Shaping a minibinder against a 2Fe-2S ferredoxin

The binder covers a surface made mostly of a loop and the helices flanking it, where exposed nonpolar side chains lie among charged ones. The target is a 2Fe-2S ferredoxin from Alphaproteobacteria, and the binder has 67 residues. Every structure here is a prediction, and every effect comes from comparing modelled interfaces rather than from measurement.

Target sequence: MHPPIHLRPHHLLCILNHIGKGYSEAFTRNMTDILEQINQGEADIYLDYGADAICAPRLCDKDDTTCDCLESRITDRDNQALADFERFPEFALFKIGNRFRLTKALINRMRDVYKTQSIRTACKGCEWYDLCTEISQNGYKGTLLK

Starting binder: SEEFRRGISEALDRLAAALGYSPEEREEVRRAAADWLFDNAGMPGRSEREVLDAGRLYLEKRKRLAQ

This is the structural model for those sequences.
Amino acid sequence: MHPPIHLRPHHLLCILNHIGKGYSEAFTRNMTDILEQINQGEADIYLDYGADAICAPRLCDKDDTTCDCLESRITDRDNQALADFERFPEFALFKIGNRFRLTKALINRMRDVYKTQSIRTACKGCEWYDLCTEISQNGYKGTLLK
Amino acid sequence: SEEFRRGISEALDRLAAALGYSPEEREEVRRAAADWLFDNAGMPGRSEREVLDAGRLYLEKRKRLAQ
């Protein structure tokens, strides 16, 4: 039995482009561990608002606006991601409170849609926006999520 | 397997009819929902009910978006 990985909605987008570099070694190690679990194909995602596996409280317990310290602003990004997902039947399981598996087929579909810019409302204003655009336009080379 | 996949496909057809898909649409949407369910493999270890609940969500969203 594998416990689910708790993720918030807009982090479904962030994981598509993660290349093993981040704000700190602790953040990067945590992200790598999460993505390895997803890649093994044996853990479900539980989609919910609030701090999640990526933004563990200790990694984001000071005044850091790039993780989970801005609950209202972060929630707005989650709602923007959910609204974008609503336009695609293939993302029907991306609802708050749902439990689902991120399969290779689903990840590939997300990447196909992501590179068209059609689900990136939540990404606007992120300091990594241009990097993620480059990664998505270059075949997602170097990304850790398989 | 093949029996499980066939049972799911038949149930999806009934779901499509119940959701108000026209006869002209039903085979296409049944096929699309089945392909989506089976290609995702995201339902490993899930019961028939859980798989069909996911199929219902897909069919409901697809119908809403076609409006």

Initially, the binder's second helix sets Trp36 against target Glu90 and Leu93, and Asn40 against target Thr103 and Leu106. Binder Arg46, in a loop, pairs with target Asp44, while the third helix covers the target around Glu86 and Pro89. Each round makes substitutions in the incumbent, the best binder so far.

Round 1. What happens on changing asparagine 40, glycine 42 and proline 44 to glutamate, and lysine 61 to aspartate? Result: computed binding goes down sharply, and no reliable pose emerges. Binder Lys61 forms a salt bridge with target Glu86, so aspartate there plausibly turns attraction into repulsion. With three other acids arriving, however, we cannot blame it alone.

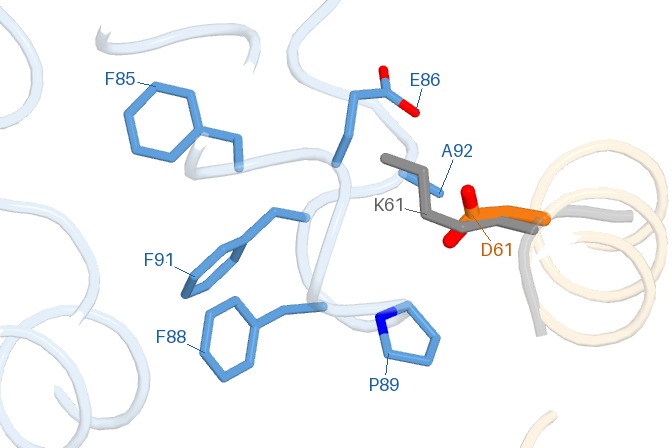
Lysine 61 to aspartate, overlaid on the earlier pose near target Glu86 and Pro89, with the old side chain gray, the new one orange and target residues blue. Each close-up shows one of several predicted models, with close polar atoms joined by dashes; the text goes by what most predictions agree on, which may be fewer bonds.

Round 2. How does tyrosine 58 to methionine fare, in the third helix? Result: predicted affinity is far lower. The tyrosine lies against target Pro89, and with methionine the binder cannot be placed confidently. Aromatic rings stack well on proline, and a flexible chain probably makes a poor replacement for that flat face.

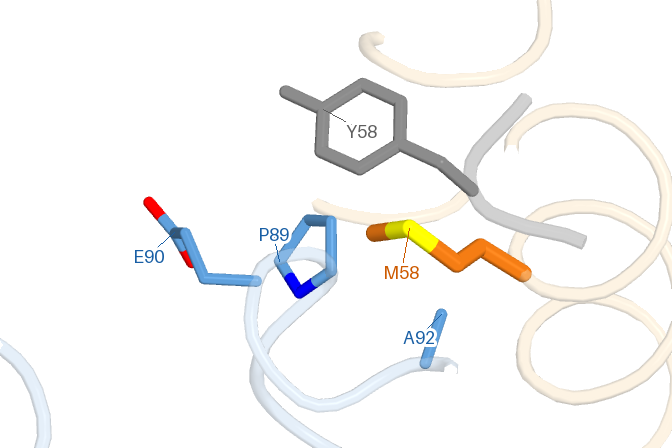
Tyrosine 58 to methionine, overlaid on the earlier pose beside target Pro89, Glu90 and Ala92.

Round 3. What about aspartate 39 to asparagine, arginine 46 to tyrosine, leucine 57 to histidine and leucine 65 to tryptophan? Result: the set is strongly disfavored by the calculation, and its pose is uncertain. Binder positions 39 and 57 only graze the target beforehand. Likelier causes are losing the charge that pairs with target Asp44, or forcing a bulky ring where Leu65 rests on target Arg87, Phe88 and Pro89.

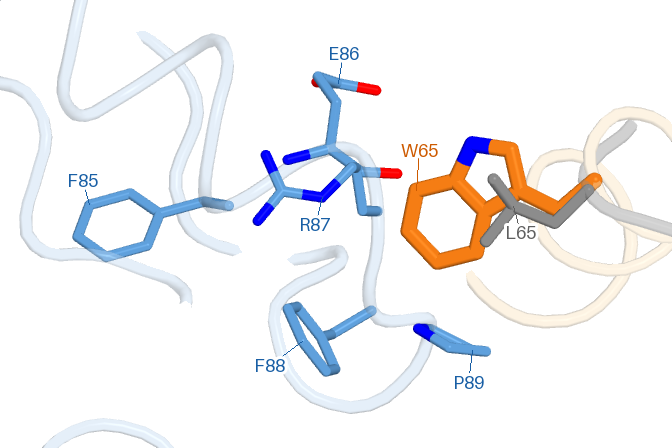
Leucine 65 to tryptophan, overlaid on the earlier pose near target Arg87, Phe88 and Pro89.

Round 4. What does lysine 61 to arginine do by itself? Result: computed binding goes up greatly, and this variant becomes the incumbent. Arginine keeps lysine's salt bridge to target Glu86 and its packing on Glu86, Pro89 and Ala92. It adds hydrogen bonds to the backbone of target Phe85, Phe88 and Phe91. Its guanidinium group can donate to several carbonyls at once, which probably explains the gain, even with the positive target Lys95 still close.

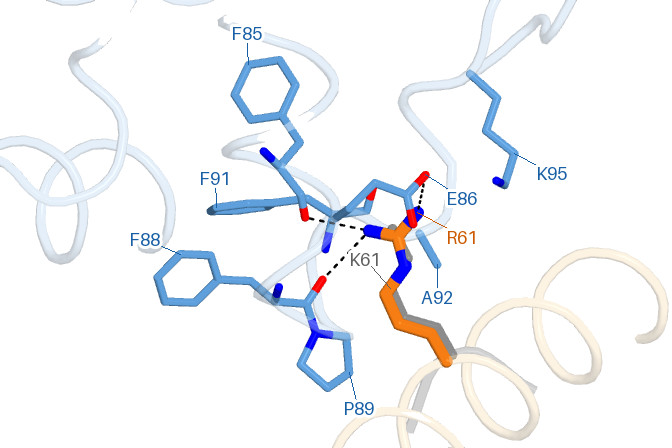
Lysine 61 to arginine among target Phe85, Glu86, Phe88 and Phe91.

Round 5. Where do asparagine 40 to isoleucine, arginine 46 to threonine, arginine 61 to glycine and arginine 64 to asparagine take us? Result: the variant underperforms badly in silico and has no dependable pose. The three binder arginines supply a salt bridge to target Asp44, two to Glu86, and the backbone bonds just gained. Removing them together is a likely cause, and it masks any effect at position 40.

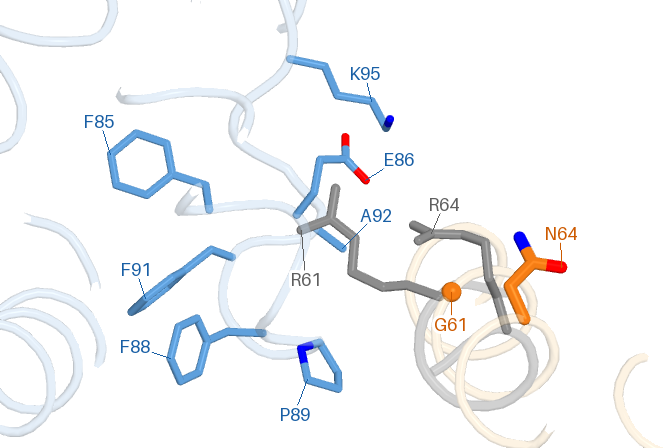
Arginine 61 to glycine and arginine 64 to asparagine, overlaid on the earlier pose around target Glu86 and Pro89.

Round 6. Suppose we take arginine 46 to alanine, alanine 54 to leucine, tyrosine 58 to phenylalanine and arginine 62 to leucine? Result: predicted affinity is much lower, with the binder's placement in doubt. Phenylalanine preserves a ring for target Pro89 but lacks the hydroxyl. Alanine cannot pair with target Asp44, and leucine may be too large where binder Ala54 meets target Leu93. These effects cannot be separated.

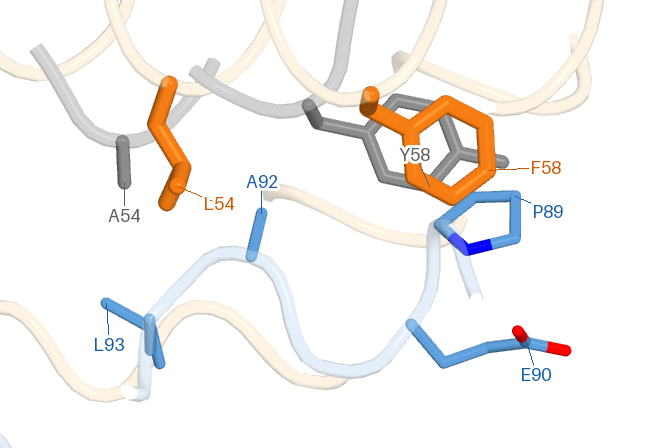
Tyrosine 58 to phenylalanine and alanine 54 to leucine, with target Pro89 and Leu93.

Round 7. Does aspartate 39 to glutamate, in the second helix, make a difference? Result: it is favored by the calculation and joins the incumbent. Aspartate brushes target Thr103 and Ala105, and glutamate brushes only Ala105, so the contacts do not explain the gain. Glutamate's greater preference for helices may contribute.

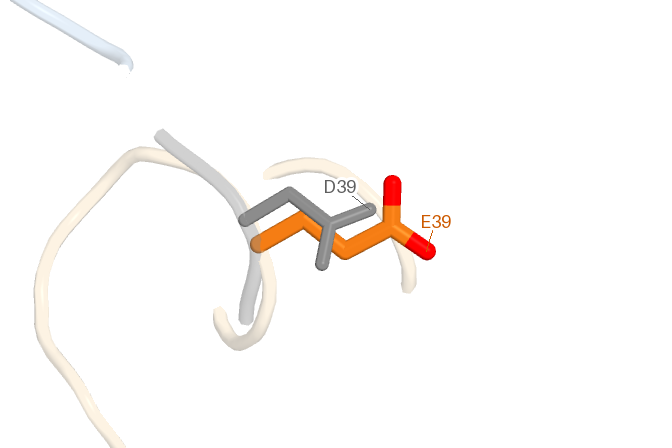
Aspartate 39 to glutamate, with no target residue near enough to draw.

Round 8. What follows from alanine 41 to tyrosine, in the binder's loop? Result: computed binding goes down steeply. Alanine lightly touches target Leu93 and Thr103, whereas tyrosine makes no consistent contact with the target. Perhaps the ring finds no room there and disturbs the loop.

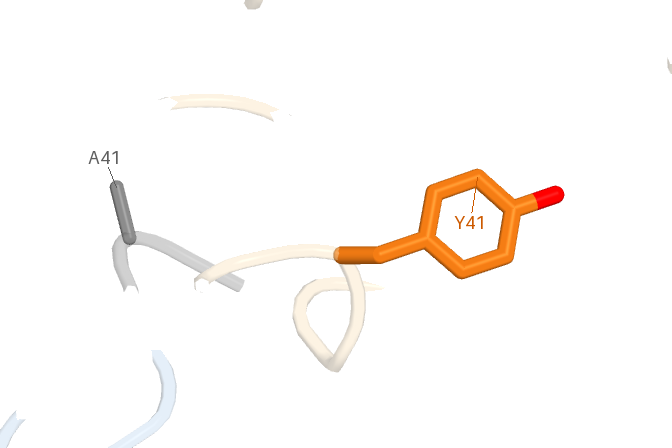
Alanine 41 to tyrosine, with the old binder overlaid on the new pose and no target residue near enough to draw.

Round 9. And glutamate 39 to isoleucine, alanine 41 to valine, glycine 42 to aspartate and arginine 46 to glutamate? Result: this combination is heavily disfavored by the calculation. Binder Val41 gains packing on target Leu93, while positions 39 and 42 remain marginal. Binder Glu46 loses the salt bridge to target Asp44 and has no lasting contact. That charge reversal is a reasonable suspect, though giving up the flexible glycine could also matter.

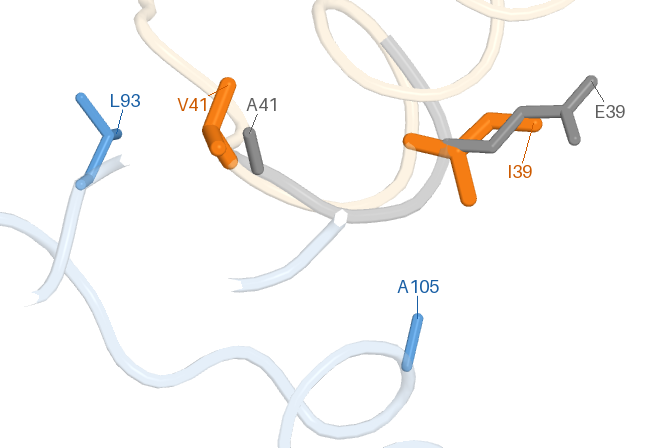
Alanine 41 to valine and glutamate 39 to isoleucine, with target Leu93 and Ala105.

Round 10. What comes of alanine 34 to valine, asparagine 40 to isoleucine, proline 44 to glutamate and arginine 62 to leucine? Result: the variant outperforms the incumbent in silico, and all four substitutions carry forward. Binder Ile40 retains the backbone hydrogen bond to target Thr103 and adds nonpolar packing on Ala105 and Leu106. Binder Leu62 lies on target Pro89 as arginine did, and positions 34 and 44 stay clear of the target. The new packing is a plausible source of the gain, but it is not isolated. Three of these substitutions appeared in earlier losing sets, so a group's outcome does not judge each member.

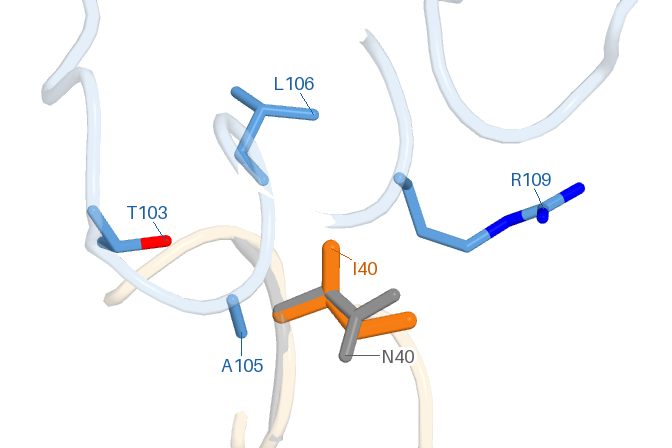
Asparagine 40 to isoleucine beside target Thr103, Ala105 and Leu106.

Round 11. What is the effect of tyrosine 58 to threonine? Result: predicted affinity is far lower, and no convincing pose remains. Threonine offers a hydroxyl but is probably too short to cover target Pro89. Like methionine, it lacks the ring.

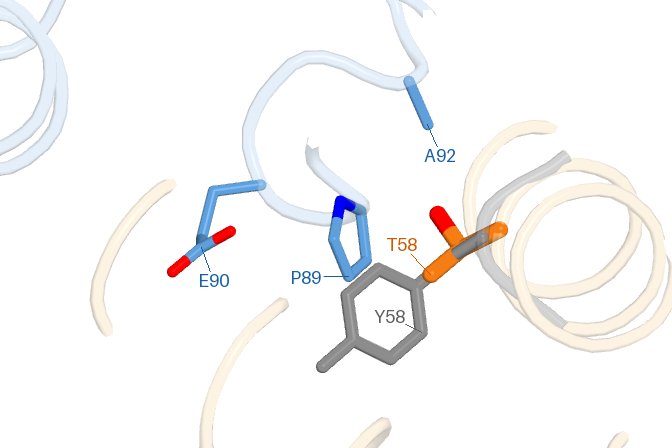
Tyrosine 58 to threonine, overlaid on the earlier pose near target Pro89, Glu90 and Ala92.

Round 12. How does isoleucine 40 to valine compare? Result: computed binding is essentially unchanged, and the incumbent keeps isoleucine. Valine makes the same backbone bond to target Thr103 and the same contacts with Ala105 and Leu106. The extra carbon apparently adds little.

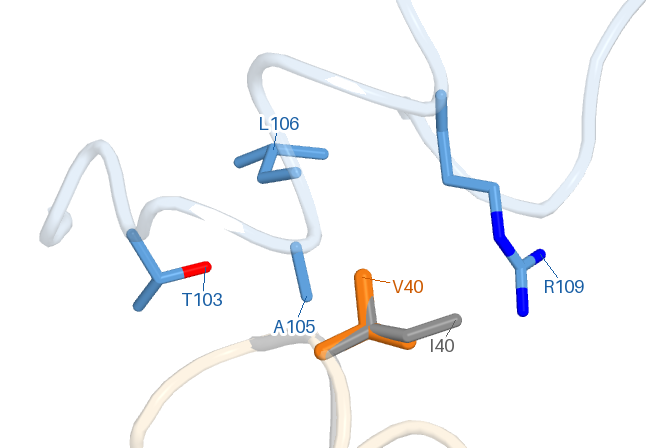
Isoleucine 40 to valine next to target Thr103, Ala105 and Leu106.

Round 13. What if we change glutamate 39 to lysine, leucine 57 to glutamine, tyrosine 58 to glutamate and leucine 62 to alanine? Result: the design underperforms by a wide margin in silico, with no trustworthy pose. In the incumbent, Leu57 rests on target Lys95, and Tyr58 and Leu62 on target Pro89. Stripping this nonpolar face probably hurts, and the single substitutions at 58 suggest that losing the tyrosine could suffice.

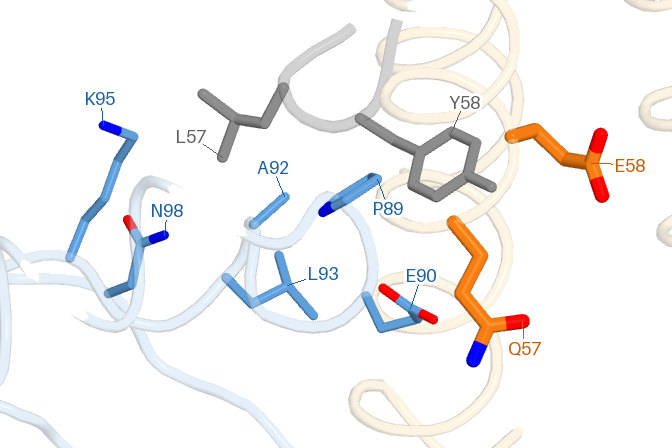
Leucine 57 to glutamine and tyrosine 58 to glutamate, overlaid on the earlier pose near target Pro89 and Lys95.

Round 14. How does the third helix respond to alanine 54 to glutamate? Result: computed binding goes down markedly, and the pose becomes unreliable. Alanine only just reaches target Leu93. A longer, charged side chain may crowd this nonpolar spot, and crowding would also fit the loss in the set containing leucine here.

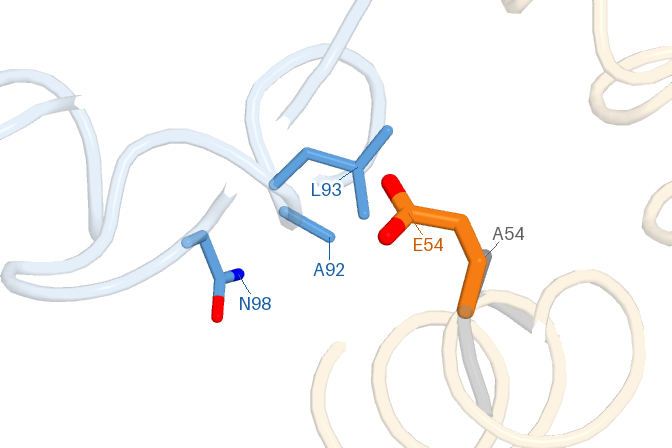
Alanine 54 to glutamate, overlaid on the earlier pose by target Ala92, Leu93 and Asn98.

Round 15. What happens with arginine 61 to lysine in this newer background? Result: predicted affinity is lower, so arginine stays. Lysine still packs on the target and bonds to the backbone of its Phe85 and Phe88, but loses the bond to Phe91 and the salt bridge to Glu86. As in round 4, one amino group seems unable to serve all of arginine's partners.

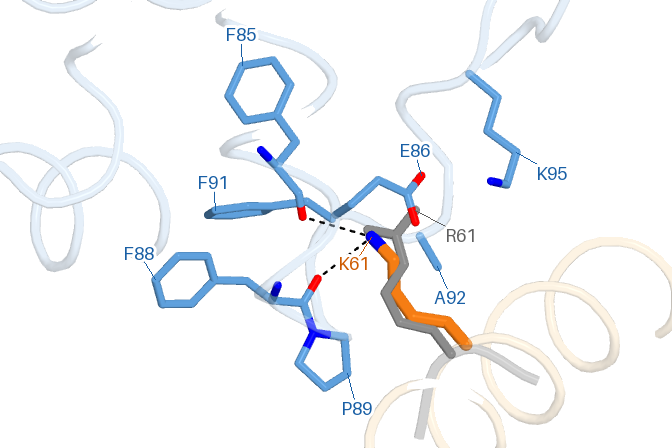
Arginine 61 to lysine among target Phe85, Glu86, Phe88 and Phe91.

Round 16. What does isoleucine 40 to lysine bring? Result: it is strongly disfavored by the calculation. Lysine gains a salt bridge to target Glu90 and keeps the contacts with Thr103 and Ala105, but no longer packs on Leu106. The new ion pair apparently cannot repay the cost of putting a charge where isoleucine and valine sit comfortably.

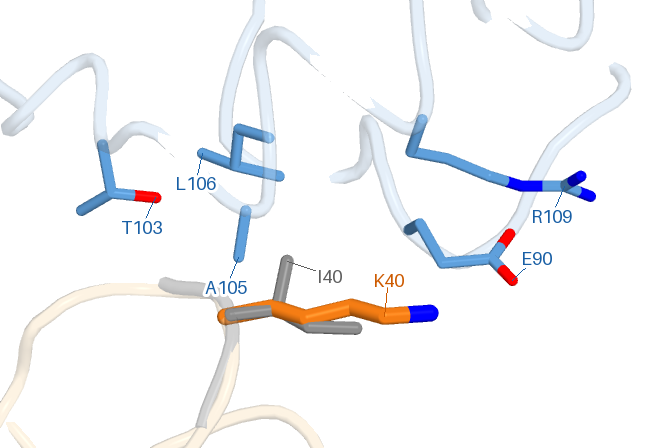
Isoleucine 40 to lysine with target Glu90, Thr103, Ala105 and Leu106.

The best design is the incumbent from round 10, carrying Val34, Glu39, Ile40, Glu44, Arg61 and Leu62. Its interface is modelled confidently, and its predicted affinity is far higher than the starting binder's.

Final binder: SEEFRRGISEALDRLAAALGYSPEEREEVRRAAVDWLFEIAGMEGRSEREVLDAGRLYLERLKRLAQ

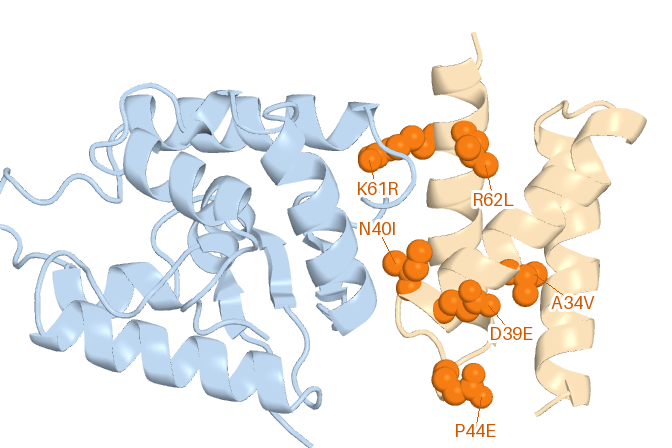
The whole final complex, with the target pale blue, the binder pale orange and the side chains that differ from the start as orange spheres.

What does this target want? The predictions favor arginine at binder position 61, bonding to the backbone of target Phe85, Phe88 and Phe91 and pairing with Glu86. They favor tyrosine at 58 over target Pro89, and isoleucine or valine at 40 against target Ala105 and Leu106. Glutamate is preferred to aspartate at 39, for reasons the contacts leave open.

Other binder residues support the modelled interface but are never tested alone. Trp36 covers target Glu90, Ala92 and Leu93, leucines 57, 62 and 65 add packing, and Arg46 and Arg64 pair with target Asp44 and Glu86 respectively. The predictions argue against methionine or threonine at binder position 58, lysine at 40, tyrosine at 41 and glutamate at 54. Every set that removes Arg46 also loses, which makes that charge prudent to keep.